# Mutational analysis of a nanobody designed against a Ramlibacter type III secretion system chaperone

The target was a type III secretion system chaperone from Ramlibacter. The site was a mostly helical surface on which a hydrophobic patch was bordered by polar and charged side chains. All structures and binding outcomes were computational predictions from a model of the interface, not measurements.

Target sequence: MTLNEALAGLNAQFRLEPFPPEEDGRTYYRFDEVTVGLAQAFQPGFLAARSWVGTVGCDDEAAVANLALANRRLPFAPDAVLGIDGEGEVFLDQRIGGDELTHDMLLNSLSRLVNEAQAWKQRLANGSPAAETKPDMGGLRA

Starting nanobody (VHH) sequence: QVQLVETGGGLVQPGGSLRLSCTASGFSGPIYRMTWYRQAPGKQRELVAVINVEYDETNYTDSVRGRFTISRDNTKNMVYLQMNSLKPEDTAVYYCNVLLPNSWGQGTQVTVSS

A model of the two together, with the target as the first chain:
Amino acid sequence: MTLNEALAGLNAQFRLEPFPPEEDGRTYYRFDEVTVGLAQAFQPGFLAARSWVGTVGCDDEAAVANLALANRRLPFAPDAVLGIDGEGEVFLDQRIGGDELTHDMLLNSLSRLVNEAQAWKQRLANGSPAAETKPDMGGLRA
Amino acid sequence: QVQLVETGGGLVQPGGSLRLSCTASGFSGPIYRMTWYRQAPGKQRELVAVINVEYDETNYTDSVRGRFTISRDNTKNMVYLQMNSLKPEDTAVYYCNVLLPNSWGQGTQVTVSS
């Protein structure tokens, strides 16, 4: 399944008109409080899904270590990982695809990603419930 | 083809209780997330309750927290919403979902009136 086929299938499922990617090259879909950006993965034949889940201090060594430990317990590893950028933004990234990715398999993978992202947003917000620093990504809502 | 059937709605007095049920069928994958939404007349559909199946964790919108309980029956692909201490503002059509949004059933009407 190509990126364009995936986007067309999702837009048909959600009754959305086609819309352009954002400046980072990702097309964003919102599922309540969770936003998922889709792009072509670096590996051919795979899609890359990304969801922002919160912020930690980059100099907070305990928080960074806890994220590294959490990656060993993700229910869909190794295809998914929690990452932190240079600004302390935490993302859940998932590789989706392979030779025979179907629309149903894509929906199942996104459902699992949304579920995990929601859990992580809640966990990180409970550490700092008042601080949401990343704006809404502005994708079309599902 | 996913099909969702909501049941258990009805007319109740304020302070009463209802238990909603949802049956999901035509689904061949693991269920990761189970949700209840509601839509009151003239309003947008809103999230009411969610259960994260993998972590067995629940969450609720603030207006129902402590009054409503979401649960599931793993053996029957069923989702429940126990609604206690019902208020007139809980009047809505209630929908369940066991996949990403936009797979909706007919819903079940809940009416709370004195």
């Amino acid at each position: 399944m190509t990126l364009n086929e995936a986007l067309a299938g999702l837009n048909a499922q959600f009754r959305l008109e086609p819309f352009p990617p954002e400046e980072d090259g990702r097309t964003y879909y919102r599922f309540d409080e969770v936003t998922v950006g889709l792009a072509q993965a670096f590996q051919p034949g795979f899609l890359a899904a990304r969801s922002w889940v919160g912020t930690v201090g980059c100099d907070d060594e305990a928080a960074v270590a806890n994220l590294a430990l959490a990656n060993r317990r993700l229910p869909f590893a190794p295809d998914a990982v929690l990452g932190i950028d240079g600004e302390g933004e935490v993302f859940l990234d998932q590789r989706i695809g392979g030779d025979e990715l179907t629309h149903d398999m894509l929906l199942n993978s996104l459902s699992r990603l949304v579920n995990e992202a929601q859990a992580w947003k809640q966990r990180l917000a409970n550490g700092s419930p008042a601080a949401e620093t990343k704006p809404d990504m502005g994708g079309l809502r599902a | 083809q996913v099909q969702l059937v909501e049941t258990g709605g009805g007319l109740v007095q304020p302070g009463g209780s209802l238990r909603l049920s949802c049956t999901a069928s035509g689904f061949s994958g693991p269920i990761y997330r189970m949700t209840w939404y509601r839509q009151a007349p003239g309003k947008q559909r809103e999230l009411v309750a969610v259960i994260n199946v993998e972590y067995d964790e629940t969450n609720y919108t603030d207006s129902v927290r402590g009054r409503f309980t979401i649960s599931r029956d793993n053996t029957k692909n069923m989702v429940y919403l126990q609604m206690n201490s019902l208020k007139p503002e809980d009047t809505a059509v209630y929908y369940c979902n066991v996949l990403l949004p936009n797979s909706w059933g007919q819903g079940t009407q809940v009416t709370v009136s004195s």

Residues were numbered sequentially along each chain, not by an antibody scheme. In the starting model, the binder's CDR3 covered the hydrophobic patch, with Leu100 against target Phe14, Phe31, Leu110, Ser111 and Val114. In CDR1, binder Tyr32 lay on target Arg112 and Asn115, and binder Arg33 formed a salt bridge with target Asp32. In CDR2, binder Glu54 paired with target Arg112. Each candidate was made from the current lead, initially this design, and compared with it.

1. With p.Gly29Ser/p.Ser103Asp, predicted binding was much weaker. Binder Gly29 in CDR1 had only grazed target Asn108, and binder Ser103 in CDR3 had made no consistent contact. The candidate could not be placed reliably on the target, which these sparse contacts did not explain. Loss of glycine's backbone freedom or the added negative charge may have contributed.

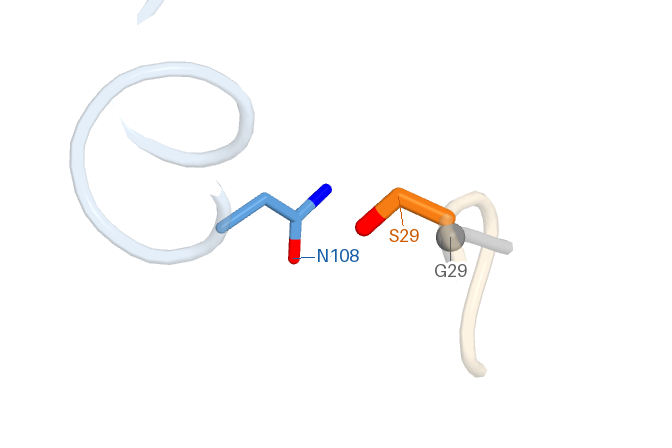
The p.Gly29Ser mutation near target Asn108, overlaid on the earlier pose, with the old side chain in gray, the new one in orange and target residues in blue. The close-ups each come from a single predicted structure, whose polar contacts are dashed; the description keeps to bonds found in a majority of the models.

2. The candidate p.Gly29Thr/p.Tyr32Gln/p.Val50Leu/p.Pro101Tyr came out behind in the prediction. It removed the binder's aromatic ring from target Arg112 and Asn115, and enlarged binder Val50 (CDR2) and Pro101 (CDR3), which had rested on target Gln118 and Phe31, respectively. Lost packing and crowding were both plausible, but no dependable pose emerged to distinguish them. The starting design remained the current lead.

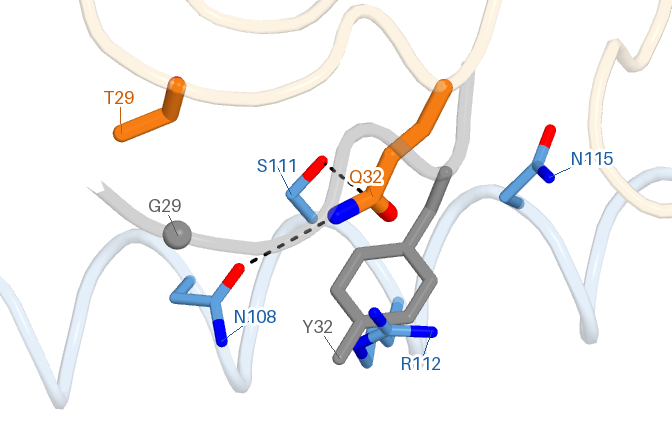
The p.Tyr32Gln/p.Gly29Thr mutations with target Asn108, Ser111, Arg112 and Asn115.

3. For p.Tyr32Phe/p.Val53Thr/p.Pro101Gly/p.Asn102Arg, predicted binding was much stronger. Where binder Asn102 had touched target Phe14, Arg102 lay along target His103 and Leu107 and formed a salt bridge with Asp104, a setting suited to a long side chain with a positive tip. Binder Gly101 exchanged proline's contact with target Phe31 for a backbone hydrogen bond to target Gln13. Binder Phe32 packed against target Asn108 and Arg112 and kept the backbone bond to Asn115, while binder Thr53 in CDR2 had no lasting contact. The pose shifted, bringing binder Phe27 and Pro30 to target Asp104 and Asn108, respectively, at the expense of some CDR2 contacts. The new salt bridge plausibly helped, although no mutation was isolated. All four were carried forward in the current lead.

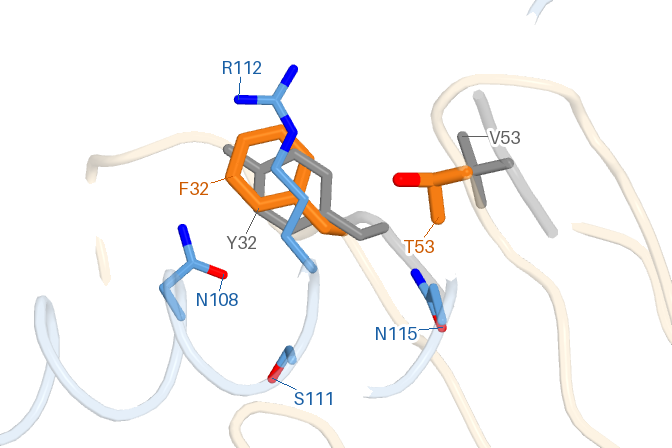
The p.Tyr32Phe/p.Val53Thr mutations with target Asn108, Ser111, Arg112 and Asn115.

4. The pair p.Ile31Asn/p.Asn59His fell far behind in the prediction. Binder Ile31 in CDR1 had been in marginal contact with target Asn108, and binder Asn59 in CDR2 had hydrogen-bonded to target Gln122. The candidate's placement was uncertain. Histidine may have failed to reproduce that bond, or the isoleucine may have supported the shape of CDR1.

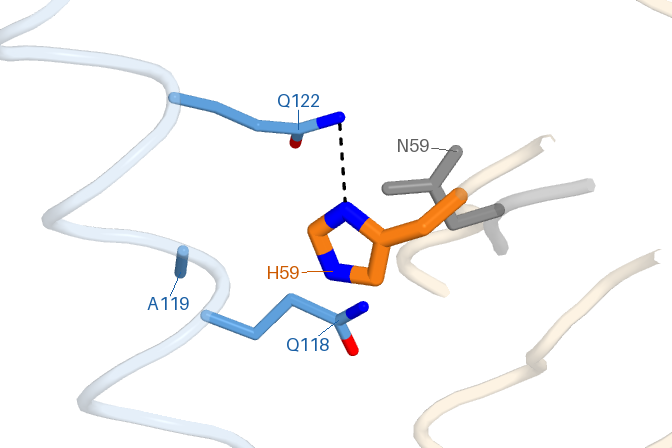
The p.Asn59His mutation with target Gln118, Ala119 and Gln122.

5. Introducing p.Leu100His/p.Arg102Tyr into CDR3 made predicted binding much weaker. Binder Leu100 had sat among target Phe31, Leu110, Ser111 and Val114, largely nonpolar surroundings that probably suited histidine less well. Tyrosine at binder position 102 could not retain the salt bridge to target Asp104. No reliable pose was obtained, and either change could have been responsible.

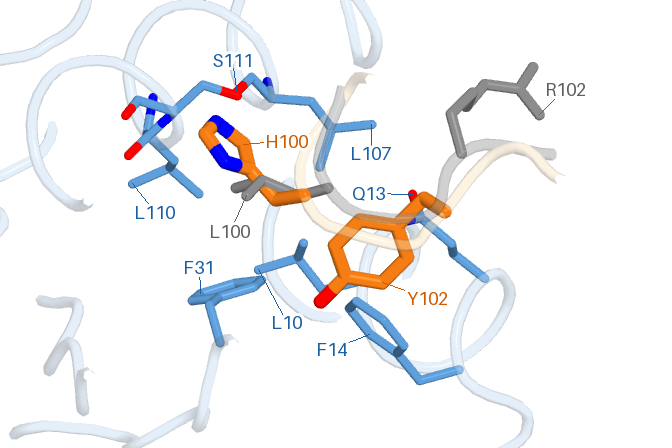
The p.Leu100His/p.Arg102Tyr mutations overlaid on the earlier pose, with target residues including Gln13, Phe14, Phe31, Leu107 and Leu110.

6. With p.Phe32Ala/p.Arg102Ser, predicted binding was essentially unchanged. Binder Ala32 still touched target Arg112, and its backbone bonded to target Asn108 and Asn115. Binder Ser102 gave up the salt bridge and engaged target Gln13 through packing and a backbone hydrogen bond. In the shifted pose, binder Leu100 and Gly101 lost their bonds to that glutamine, while binder Asn52 regained one to target Asn115. New polar contacts apparently offset the losses, so neither the ring nor the arginine was indispensable in this combination. The current lead was retained.

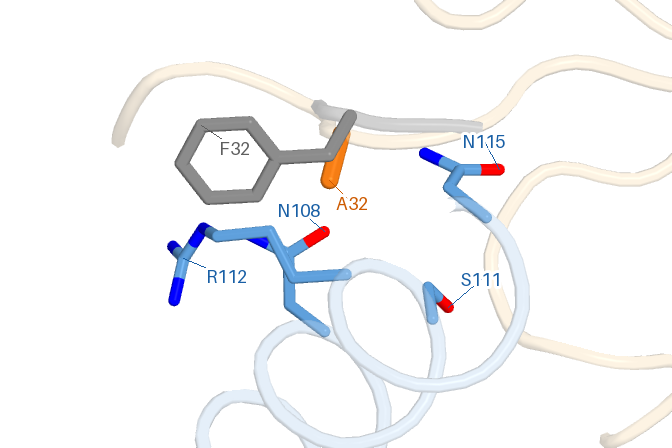
The p.Phe32Ala mutation with target Asn108, Ser111, Arg112 and Asn115.

7. The candidate p.Phe27Thr/p.Leu100Phe came out ahead in the prediction. Binder Phe100 kept leucine's contacts with target Phe31, Leu110, Ser111 and Val114 and its backbone bond to Gln13, and also reached target Phe14. Binder Thr27 in CDR1 lost the contacts that phenylalanine had made with target Asp104 and Asn108. As the pose adjusted, binder Leu99 replaced Gly101 in bonding to target Gln13, and binder Arg33 left target Val114. Fuller coverage of the hydrophobic patch by an aromatic ring was the likelier explanation, though the mutations were not tested separately. Both were carried into the current lead.

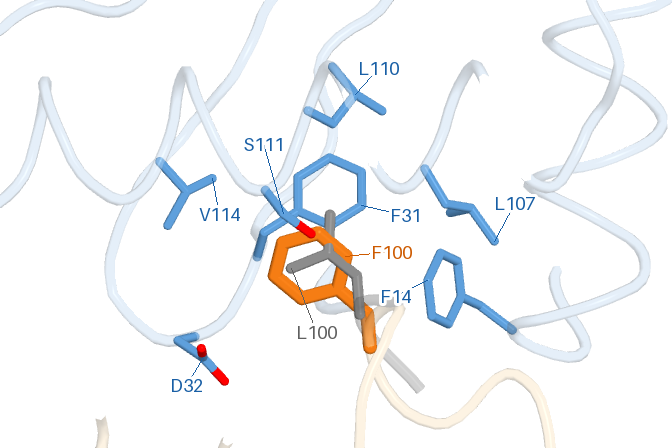
The p.Leu100Phe mutation with target residues including Phe14, Phe31, Leu110, Ser111 and Val114.

8. Restoring two starting residues with p.Phe32Tyr/p.Arg102Asn gave much weaker predicted binding. Binder Asn102 only brushed target Gln13, Asp104 and Leu107, losing arginine's salt bridge and packing without the backbone bond that serine had gained in candidate 6. Binder Tyr32 packed much as phenylalanine had but lacked the backbone bond to target Asn108, and binder Glu54 no longer packed against target Arg112. These uncompensated losses probably accounted for the decline.

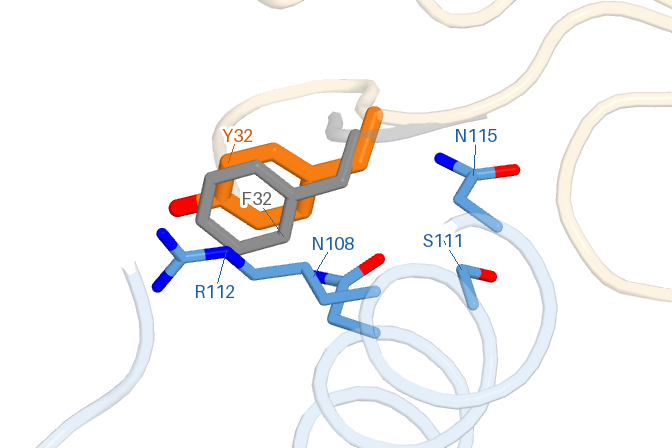
The p.Phe32Tyr mutation with target Asn108, Ser111, Arg112 and Asn115.

9. The combination p.Phe32Tyr/p.Tyr55His/p.Phe100Tyr/p.Gly101Arg came out far behind in the prediction. The binder adopted a different pose, in which Tyr100 retained only target Phe14 and binder Tyr32 moved to target Asp104 and Leu107. Binder His55 in CDR2 lost tyrosine's contact with target Pro75, and binder Arg101 found no stable partner. The cost of burying a hydroxyl in the hydrophobic patch was one possible cause of the rearrangement.

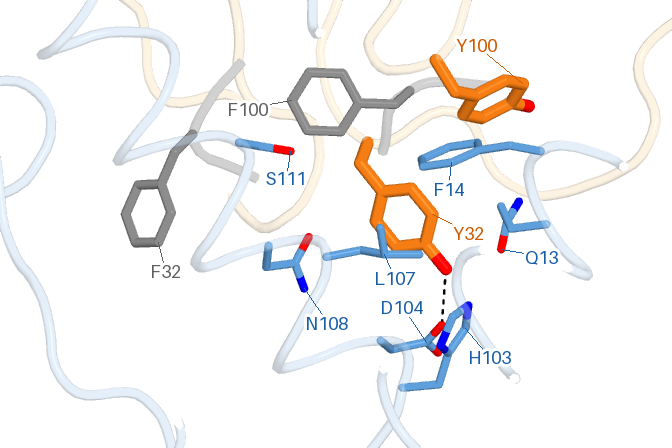
The p.Phe100Tyr/p.Phe32Tyr mutations with target residues including Phe14, Asp104, Leu107 and Asn108.

10. For p.Arg33Asn/p.Phe100Glu, predicted binding was far weaker. Binder Arg33 had formed a salt bridge with target Asp32 and hydrogen bonds with target Asn115 and Gln118, a network that a short, neutral asparagine was unlikely to span. Glutamate at binder position 100 also put a charge where the ring had met the hydrophobic patch. Both changes appeared unfavorable, and the model found no convincing arrangement of the complex.

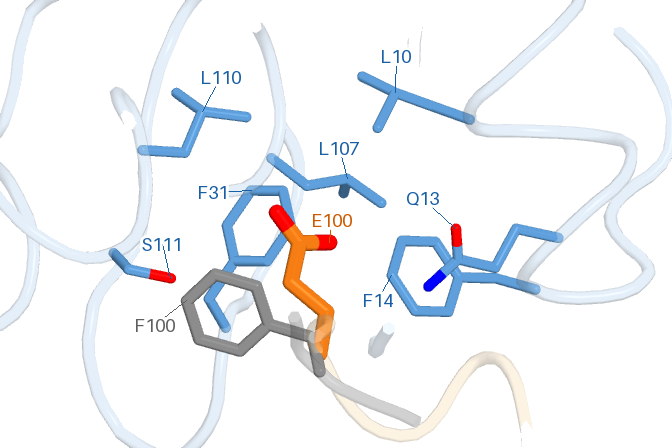
The p.Phe100Glu mutation overlaid on the earlier pose, with target residues including Leu10, Phe14, Phe31, Leu107 and Leu110.

11. The candidate p.Phe32Leu/p.Glu54Ala/p.Phe100Tyr/p.Arg102Met finished far behind the current lead in the prediction. It removed the charges that had paired binder Glu54 with target Arg112 and binder Arg102 with target Asp104, again added a hydroxyl at binder position 100, and replaced the CDR1 ring beside target Asn108. Poorer charge complementarity was a reasonable inference, but the pose was too uncertain to show new contacts.

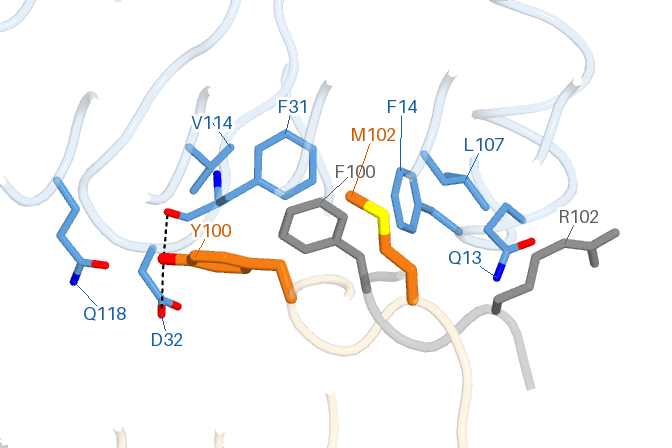
The p.Phe100Tyr/p.Arg102Met mutations with target residues including Gln13, Phe14, Phe31, Leu107 and Val114.

12. With the adjacent CDR3 mutations p.Phe100Tyr/p.Gly101Asn, predicted binding was much weaker. The candidate could not be positioned with confidence. Binder Gly101 had made only glancing contact with target Gln13, whereas binder Phe100 had occupied the patch, again suggesting that the hydroxyl was poorly tolerated. Replacing glycine could, however, also have restricted the loop's conformation.

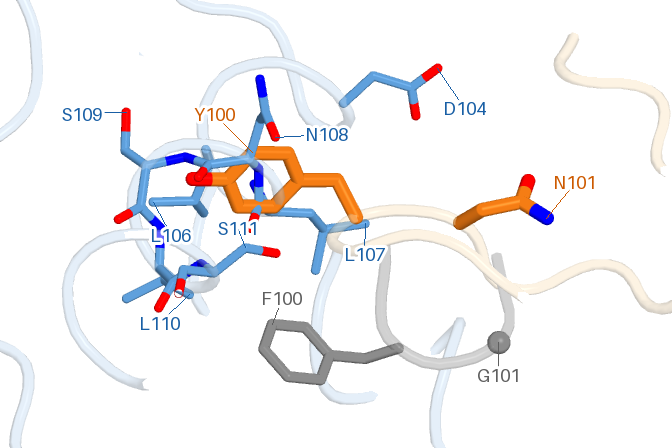
The p.Phe100Tyr/p.Gly101Asn mutations overlaid on the earlier pose, with target residues including Asp104, Leu107, Leu110 and Ser111.

13. The pair p.Phe32Trp/p.Glu54Arg came out far behind in the prediction. Both original binder residues had lain against target Arg112, and the charge reversal replaced its salt-bridge partner with a like charge. Tryptophan may also have been too bulky where the binder's backbone bonded to target Asn108 and Asn115. Without a trustworthy pose, repulsion and crowding both remained inferences.

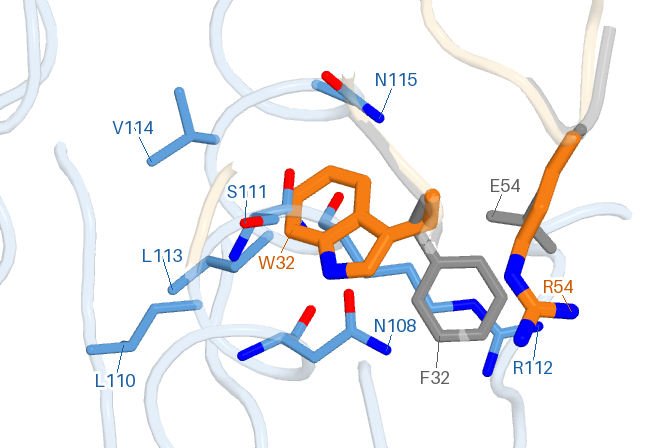
The p.Phe32Trp/p.Glu54Arg mutations overlaid on the earlier pose, with target residues including Asn108, Ser111, Arg112 and Asn115.

14. Combining p.Phe32Leu/p.Leu99Phe/p.Phe100Leu/p.Arg102Ser led to much weaker predicted binding. Binder Leu99 in CDR3 had fitted against target Asp104, Leu107 and Asn108, where a rigid ring might not have been accommodated. The binder also lost its rings at positions 32 and 100 and the salt bridge to target Asp104, and its orientation was unresolved. Because binder Leu100 and Ser102 had been tolerated in candidate 6, the result probably depended on the surrounding sequence.

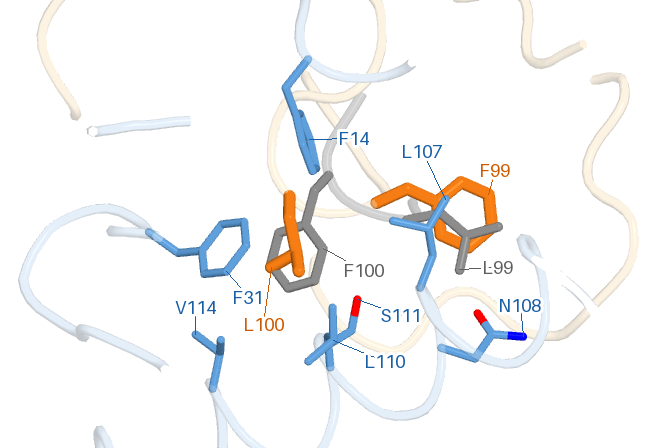
The p.Phe100Leu/p.Leu99Phe mutations with target residues including Phe14, Phe31, Leu107, Asn108 and Val114.

15. The candidate p.Glu57Thr/p.Phe100Leu was far behind in the prediction. No well-defined pose resulted. Binder Glu57 in CDR2 had scarcely reached target Ala119, so loss of the binder's ring from the hydrophobic patch seemed the likelier cause. Leucine had served at position 100 in earlier leads, but those also had binder Phe27, whose replacement may have increased the reliance on Phe100. An effect of removing the glutamate could not be excluded.

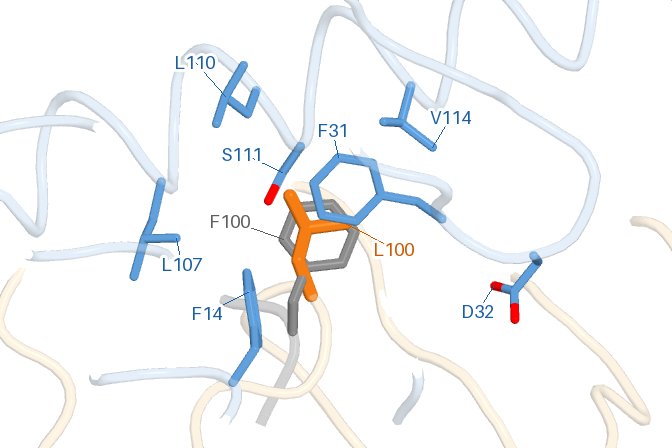
The p.Phe100Leu mutation with target residues including Phe14, Phe31, Leu110 and Val114.

16. For p.Arg33Thr/p.Leu99Trp/p.Phe100Thr/p.Arg102Phe, predicted binding was much weaker. The binder lost the arginines that had paired with target Asp32 and Asp104, offered only a small polar residue to the hydrophobic patch, and gained bulk where it had met target Leu107 and Asn108. It could not be placed reliably, probably because several parts of the interface were disturbed together.

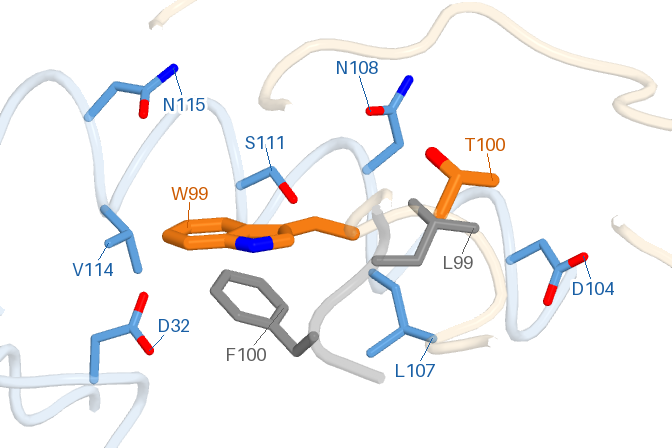
The p.Leu99Trp/p.Phe100Thr mutations overlaid on the earlier pose, with target residues including Asp104, Leu107, Asn108, Ser111 and Val114.

The best design overall was candidate 7, which differed from the start by p.Phe27Thr/p.Tyr32Phe/p.Val53Thr/p.Leu100Phe/p.Pro101Gly/p.Asn102Arg. Its predicted binding was much stronger than that of the starting design, and its interface was modelled with confidence.

Final nanobody sequence: QVQLVETGGGLVQPGGSLRLSCTASGTSGPIFRMTWYRQAPGKQRELVAVINTEYDETNYTDSVRGRFTISRDNTKNMVYLQMNSLKPEDTAVYYCNVLFGRSWGQGTQVTVSS

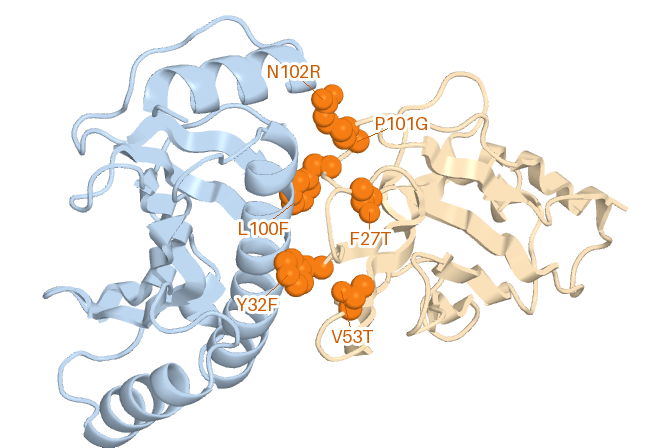
The final complex, with the target in pale blue, the binder in pale orange and side chains that differ from the start as orange spheres.

The predictions favored a binder with a nonpolar center and complementary charges around it, although every candidate carried several mutations and individual roles were therefore inferred. At the center, they favored phenylalanine at binder position 100, against target Phe14, Phe31, Leu110 and Val114, with binder Leu99 on target Leu107 and both binder backbones bonded to target Gln13. Around it, they favored binder Arg33 opposite target Asp32, binder Arg102 opposite target Asp104, and binder Glu54 opposite target Arg112. Binder Pro30, Phe32 and Asn52 supplied hydrogen bonds to target Asn108 or Asn115, the first two through the backbone, and alanine at binder position 32 was tolerated alongside serine at 102. The predictions disfavored candidates with polar or charged residues at binder position 100, including tyrosine, or with a return to leucine there once Thr27 was present. They also disfavored those with aromatic residues at binder position 99, tryptophan at 32, or salt bridges removed without compensating contacts.